# Minibinder mutations against a cytidyltransferase-like protein from Theionarchaea

The binder covered a patch of β-strands and neighbouring loops on a cytidyltransferase-like domain-containing protein from unclassified Theionarchaea, where hydrophobic side chains lay among charged and polar ones. All structures and effects described here were computed, with each predicted complex judged at its interface, and none was measured.

Target sequence: MKIIASGTFDRFHEGHKYFLEEAFKRGHVMIGLCADTMLTKKVCAEKIYPYEKRKNDLTDYLTSKGYIYGKDYIIERIEDKFGFADDVKDIDAILVTPEVRKNAEEINEVRKAKGWNTLDIVEISFLRDEKGVISSTKLRQLE

Starting binder, 64 residues: SPAREEEREERLEELEERKEELEEEYQPARAVALKAGSADMLMEASAEYQARVDQPDYQMSLLQ

A model of the two together, with the target as the first chain:
């Protein structure tokens, strides 16, 4: 079973860890990592770590958990909200948070138009602490 | 020391050039997987690329 888990993964935090662990419970994880060009309009965008640092922080975590690149997961650079989900057929599921569920529904419309299977949309809640939703945007603003 | 700092800078440049070369080699393999519409092919190409990126840059360090 192959599942997509995509995001910016900037300033890697407990919310990212929870999101990825939920994906790994379900199978082999194809991680879509947002290219820098996708991020120019985000709040405090100039403070977003470069792609290579975000990839390294992500890989450091996954290695510390014993996940093996190629066997358990891959990381692919994505340039838009669909990533590779509308380019490769043999994917079973996509993991989303509520605010991006619409993107997965749009992906499934494109996949249907191609005569492909629709992805099982797995929606999970945001991880929260006593200050509210854990957020990379808040971490960037505090710098 | 200035000599050790210069050596470090040269190694970093060599590693960056190798990384760029590996990315250029990956792009055709990635394109083949995407044209085939195959997640299995994409995962295999990605794994081979990453294995090369993770190899120690032993030969380049010996040139120092």
């Amino acid at each position: 079973m192959k599942i997509i888990a995509s995001g910016t993964f900037d300033r890697f935090h407990e919310g990212h860890k929870y999101f990825l662990e939920e994906a790994f419970k379900r199978g082999h994880v194809m991680i879509g990592l947002c290219a820098d060009t996708m991020l120019t309009k985000k709040v405090c965008a100039e403070k977003i770590y470069p792609y290579e640092k975000r990839k390294n922080d992500l890989t450091d975590y996954l290695t510390s958990k014993g996940y093996i690149y190629g066997k358990d997961y891959i990381i692919e650079r994505i340039e838009d909200k669909f990533g590779f989900a509308d380019d490769v057929k043999d994917i079973d599921a996509i993991l989303v948070t509520p605010e991006v569920r619409k993107n997965a529904e749009e992906i499934n419309e494109v996949r249907k138009a191609k005569g492909w299977n629709t992805l099982d949309i797995v929606e999970i809640s945001f991880l929260r602490d006593e200050k509210g939703v854990i957020s990379s945007t808040k971490l960037r603003q505090l710098e | 020391s200035p000599a050790r700092e210069e050596e470090r800078e040269e190694r970093l440049e060599e590693l960056e050039e190798r990384k760029e070369e590996l990315e250029e080699e990956y792009q055709p393999a990635r394109a083949v997987a995407l044209k085939a519409g195959s997640a299995d092919m994409l995962m295999e190409a990605s794994a081979e690329y990453q294995a090369r990126v993770d190899q120690p840059d032993y030969q380049m360090s010996l040139l120092q």

The binder met this surface with two helices and the loop between them. Its second helix laid Ala39, Leu42, Met43 and Ser46 across a patch that included the target's Met30, Ile74, Phe84 and Val88, while its first helix reached the target's Glu52 and Glu76. Each mutant was made from the best design so far, the incumbent, and compared with it.

1. G37F with M43V sent computed binding sharply down. The mutant could not be placed on the target with confidence, so its contacts were unknown. Binder Gly37 had made a main-chain hydrogen bond to target Lys89, and Met43 had rested on the target's Lys2, Met30 and Ile74. Phenylalanine may have strained the loop, or the short valine may have left a gap.

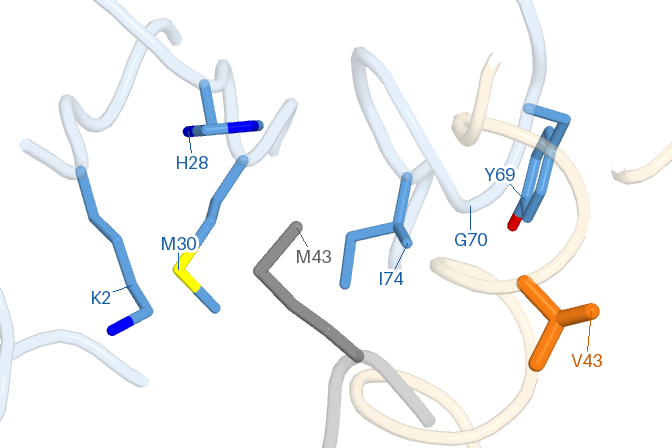
M43V overlaid on the earlier design's pose near target Lys2, Met30 and Ile74, with the old side chain gray, the new one orange and target residues blue. The close-ups each come from a single predicted structure, whose polar contacts are dashed; only those that persist from model to model count as bonds in the text.

2. Y26L and Q50M were predicted to be very harmful, and no reliable binding mode emerged. Binder Tyr26 had hydrogen-bonded to target Glu76, and binder Gln50 to target Lys55 while lying against Tyr69. Both replacements were nonpolar, so the pair plausibly gave up polar anchors on both helices.

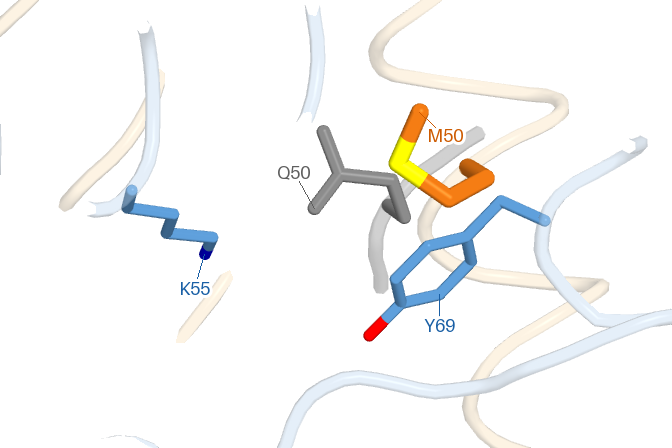
Q50M beside target Lys55 and Tyr69.

3. For K19R, R30K and L42N, the predicted effect was strongly negative, with the binder's position left uncertain. The first two kept the positive charges that had paired with target Glu52 and Glu76. The third put a polar amide where leucine had covered the target's Glu76 and Phe84, making it the likeliest suspect, though it was not tested alone.

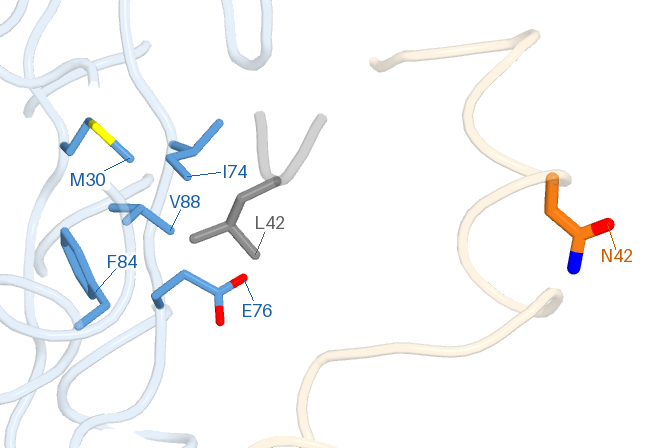
L42N superimposed on the earlier pose, near target Glu76 and Phe84.

4. L42W plus A47F was predicted to be highly deleterious. No convincing complex formed in the model. Binder Leu42 already sat against the target, and Ala47 just brushed the target's Tyr69 and Gly70, so the large rings may have held the second helix away from the surface.

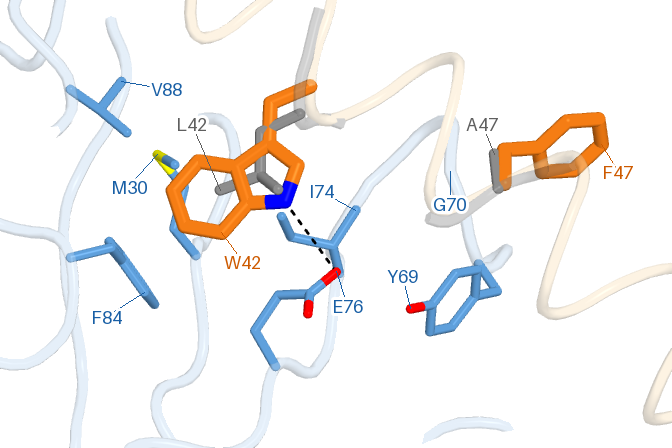
L42W and A47F with target residues including Tyr69, Gly70, Glu76 and Phe84.

5. With S38H, D40R and M43L, computed binding fell steeply and the docking became unreliable. Binder Asp40 had formed a salt bridge with target Lys2, which arginine would be expected to repel. The branched leucine at 43 and the larger histidine at 38, near target Val88 and Asp90, could also have contributed.

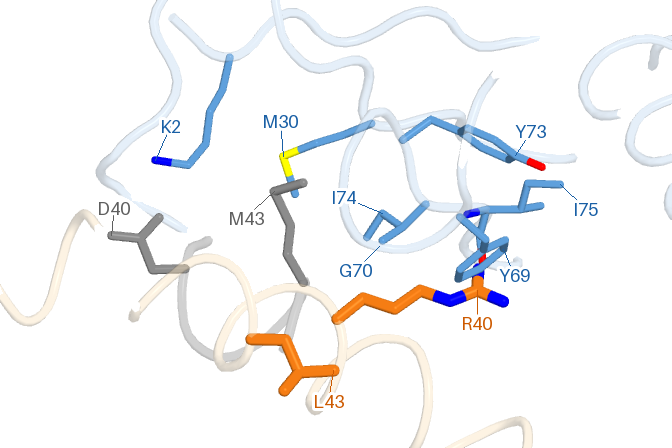
D40R and M43L laid onto the earlier pose, near target Lys2, Met30 and Ile74.

6. E23K combined with L42N had a large negative predicted effect and gave no dependable structure for the complex. Binder Glu23 had been close to target Glu52, so lysine might have relieved a repulsion. Any such benefit was outweighed, and the recurrence of asparagine at 42 added to the suspicion that target Phe84 needed a hydrophobic partner.

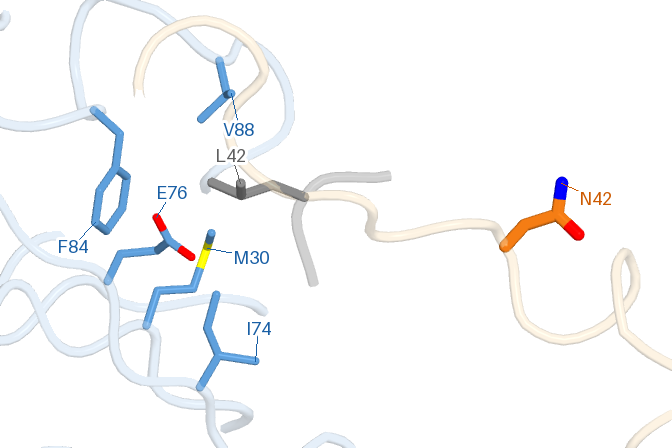
L42N placed on the earlier pose, with target Ile74, Glu76 and Phe84.

7. S38N and Q50E drove computed binding far down, leaving the binder's placement unresolved. Binder Ser38 had only grazed target Val88 and Asp90. Glutamate at 50 could in principle have paired with target Lys55, so the old contacts offered no clear explanation.

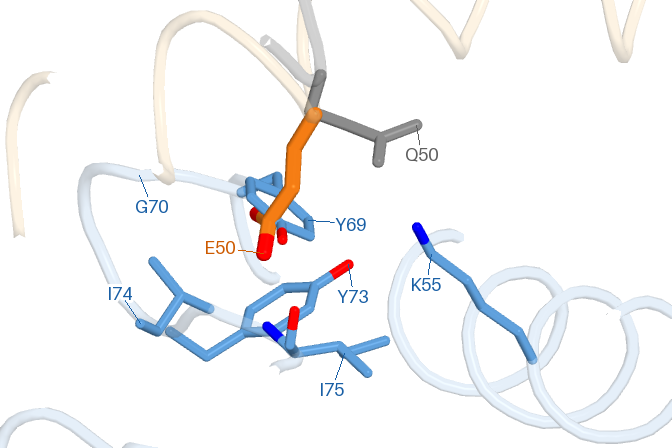
Q50E mapped onto the earlier pose, next to target Lys55 and Tyr69.

8. L34F, A39Q and A47F were together predicted to be severely harmful. The model settled on no trustworthy pose. Binder Ala39 had nestled among the target's Lys2, Met30, Val88 and Asp90, probably with little room for glutamine. The phenylalanines added bulk at positions that had only skimmed the target.

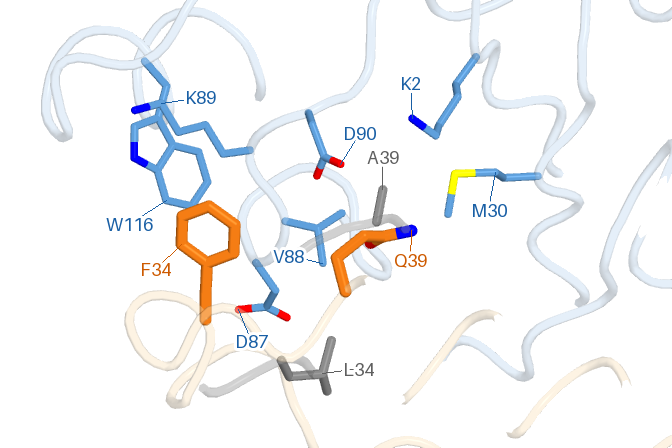
A39Q and L34F overlaid on the earlier pose, near target Lys2, Met30, Val88 and Asp90.

9. The predicted effect of G37E, S46W and Q50Y was heavily negative, and the mutant's orientation was in doubt. Each replaced a hydrogen-bonding binder residue: Gly37 had bonded to target Lys89, Ser46 to Tyr69, and Gln50 to Lys55. Tryptophan may also have been too large where serine had fitted against target Ile74.

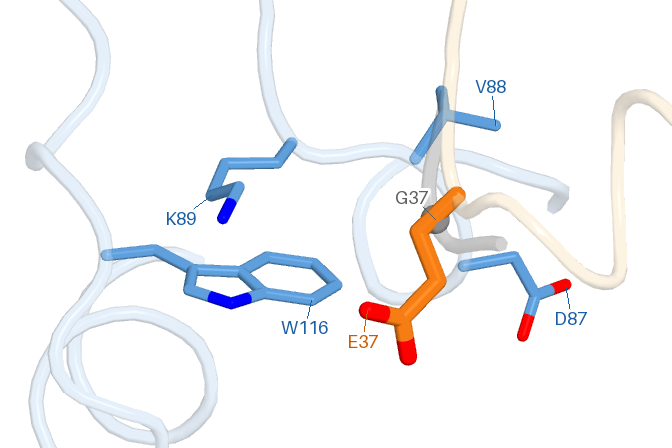
G37E beside target Asp87, Val88 and Lys89.

10. R30K with D40E raised computed binding, and this mutant became the incumbent. Binder Lys30 kept the salt bridge to target Glu76. Binder Glu40 kept the one to target Lys2 and its main-chain hydrogen bond to Asp90, whose like charge remained nearby. Glutamate's longer reach may have improved the geometry, but these unchanged contacts did not explain the gain or show which mutation supplied it.

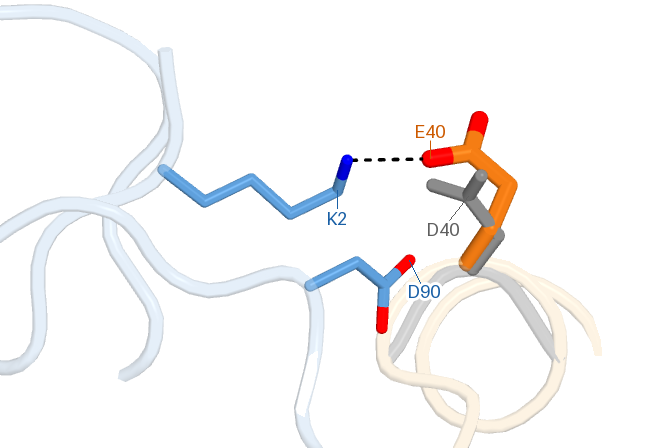
D40E with target Lys2 and Asp90.

11. L34M, E40D and Y49F lowered computed binding greatly. Binder Met34 now packed against target Phe84 and Asp87, Asp40 retained the contacts of Glu40, and Phe49 stayed at the fringe of target Lys55. Nothing here accounted for so large a drop. It was consistent with a preference for glutamate at 40, but the accompanying mutations left that unproven.

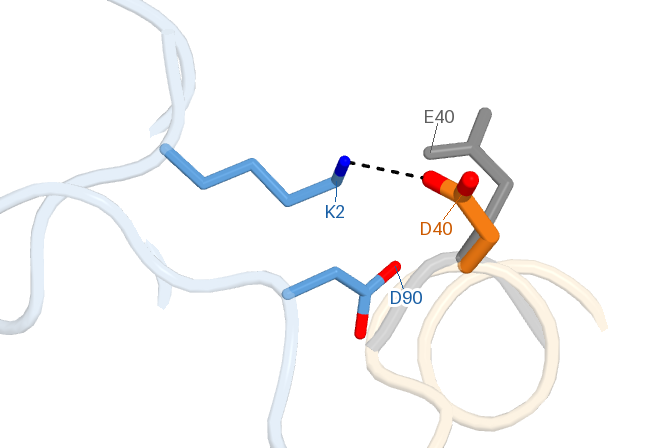
E40D alongside target Lys2 and Asp90.

12. L42V, M43P and Q50E were predicted to be strongly deleterious, yielding no credible arrangement of the two chains. Proline lacks the amide hydrogen that a helix relies on, and at 43 it probably distorted the binder's main contact helix. Valine also shortened the side chain facing target Phe84, and glutamate again replaced the amide bonded to target Lys55.

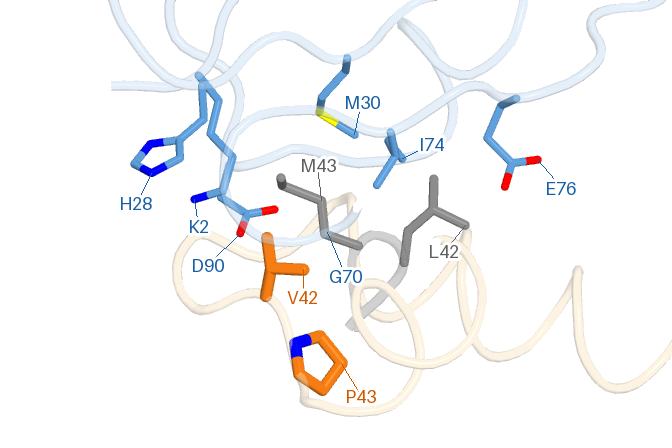
M43P and L42V superimposed on the earlier pose, near target Met30, Ile74 and Glu76.

13. E23K with Q50F was predicted to be harmful. In the incumbent, binder Glu23 formed a salt bridge with target Arg77. Lys23 paired with target Glu52 instead, while binder Lys19 lost its own bridge to that residue. Binder Phe50 lay against target Thr59 and Tyr69 but could not hydrogen-bond to Lys55, so the new contacts apparently did not repay the lost ones.

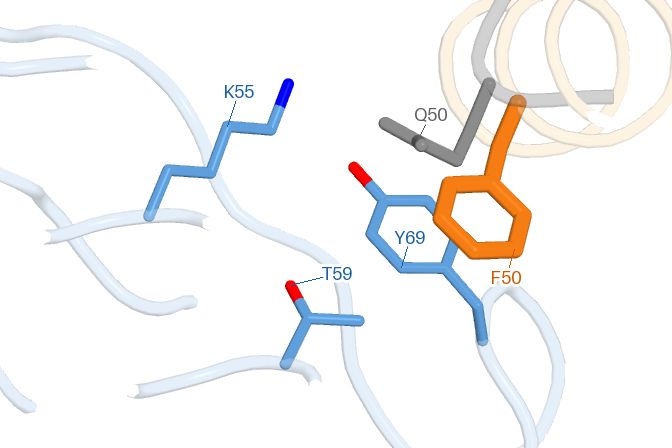
Q50F among target Lys55, Thr59 and Tyr69.

14. A3L, M43W and P56V were predicted to be beneficial and were carried forward in a new incumbent. Binder Trp43 kept methionine's contacts with target Met30 and Ile74, left Lys2, and spread onto His28, Val29, Gly70, Asp72 and Tyr73. It also hydrogen-bonded to the backbone of Gly70, which methionine's side chain had not done. Binder Lys30 gained a hydrogen bond to the backbone of target Arg77, while binder Lys19 lost its salt bridge. Positions 3 and 56 made no consistent target contact, so tryptophan was the probable source of the gain, although effects on the binder's fold could not be excluded.

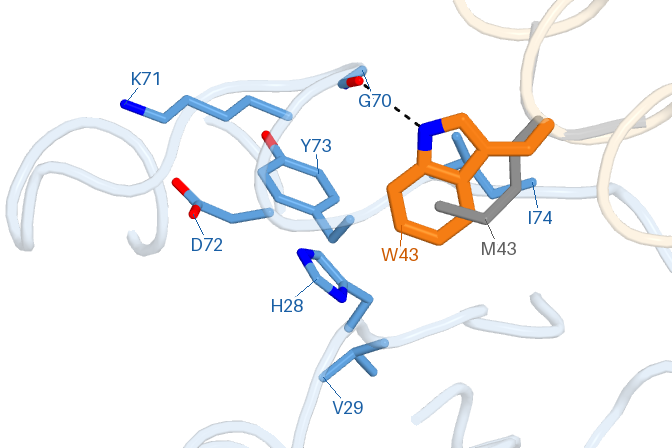
M43W with target His28, Val29 and the stretch from Gly70 to Ile74.

15. Computed binding dropped a long way with Y26F, L34M and S38F, and the complex could not be modelled with confidence. Phenylalanine at 26 kept the ring but lacked the hydroxyl for bonding to target Glu76. The other mutations altered light contacts around target Val88, where a ring at 38 may have crowded the loop.

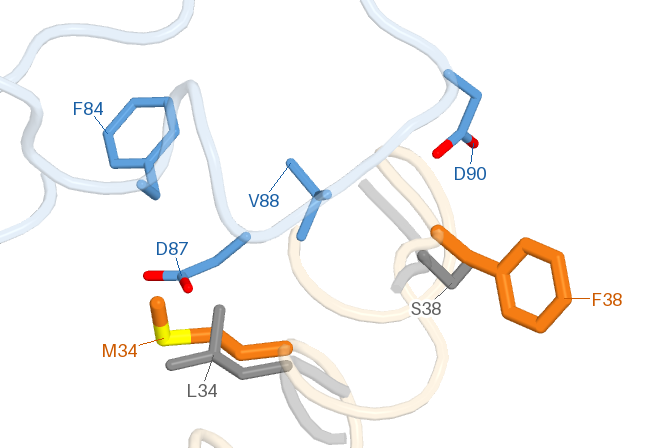
S38F and L34M laid onto the earlier pose, near target Phe84, Asp87, Val88 and Asp90.

16. L34E and A39L had a strongly negative predicted effect. Binder Glu34 brought a like charge up against target Asp87. Binder Leu39 lost alanine's contact with target Val88 and its main-chain hydrogen bond to Asp90. The binder's Glu40 also lost its bond to Asp90, and Leu42 came off target Phe84, suggesting that repulsion, extra bulk or both had shifted the helix.

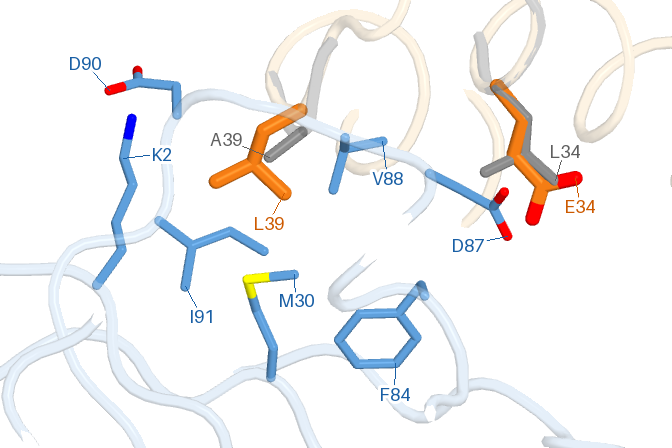
A39L and L34E with target residues including Met30, Asp87, Val88 and Asp90.

17. L34K, S38N and A47M were predicted to be very harmful. Binder Lys34 gained a salt bridge to target Asp87, Met47 reached target Gly70, and Asn38 remained peripheral. However, binder Ala39 separated from target Met30 and Val88, and Glu40 lost its main-chain bond to target Asp90. The gains at the rim seemed to come at the expense of close fit in the centre.

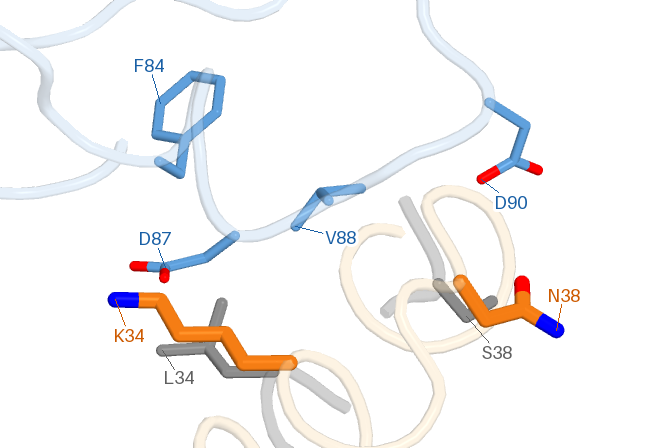
L34K and S38N near target Phe84, Asp87, Val88 and Asp90.

18. With A39N and Q50Y, computed binding went down sharply. Binder Asn39 kept alanine's packing partners, but bonded to the backbone of target Asp90 in place of the earlier bond from its own main chain. Binder Tyr50 stayed on target Tyr69 without bonding to Lys55. Along the binder helix, Glu40 and Trp43 lost their hydrogen bonds to target Asp90 and Gly70, and Leu42 traded Phe84 for Ile74, which suggested that the helix had been displaced.

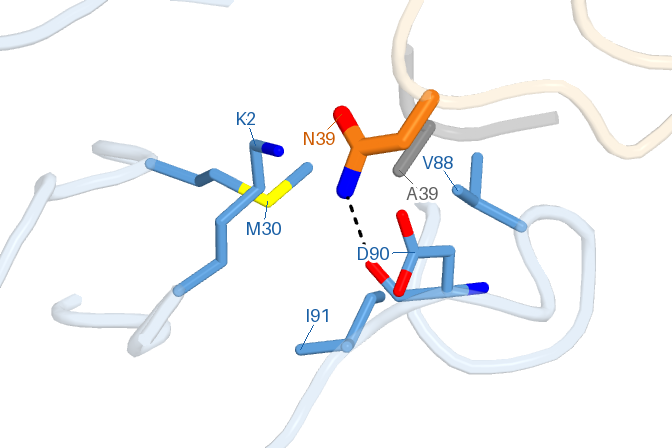
A39N among target Lys2, Met30, Val88 and Asp90.

The best design overall was mutant 14, which carried A3L, R30K, D40E, M43W and P56V. Its interface was modelled with confidence, and its computed binding was far above that of the starting binder.

Final binder: SPLREEEREERLEELEERKEELEEEYQPAKAVALKAGSAEMLWEASAEYQARVDQVDYQMSLLQ

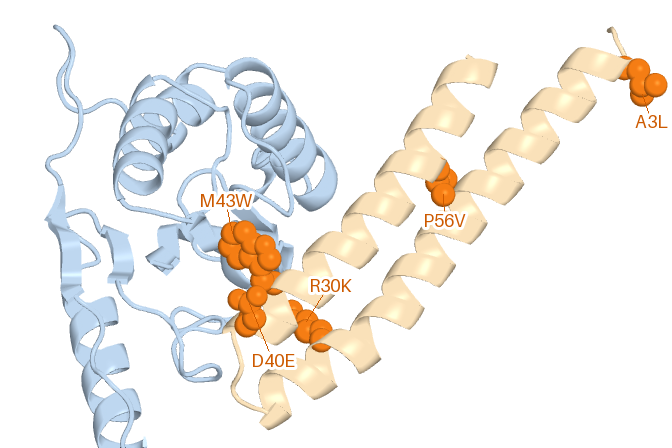
The final complex, with the target pale blue, the binder pale orange and the side chains that differ from the start as orange spheres.

Because mutations always came in groups, the preferences at individual positions remained inferences. The predictions favored a closely seated second helix with a small alanine at 39 against target Met30 and Val88, leucine at 42 against Phe84, and tryptophan at 43 reaching across Ile74 to the Gly70 backbone. Around that core they favored polar partners: binder Glu40 for target Lys2, Ser46 for Tyr69 and Glu76, Gln50 for Lys55, Tyr26 and Lys30 for Glu76, and Glu23 for Arg77. Main-chain bonds from binder Gly37 to target Lys89, and from Ala39 and Glu40 to Asp90, completed the interface.

The predictions disfavored mutants that enlarged the binder's residues at 37, 38, 39, 46 or 47, replaced Leu34, Leu42 or Gln50, removed the Tyr26 hydroxyl, reversed the charge at 40, or put proline in the contact helix. Added contacts at the edge were not worth disturbing the fit around positions 39 to 43.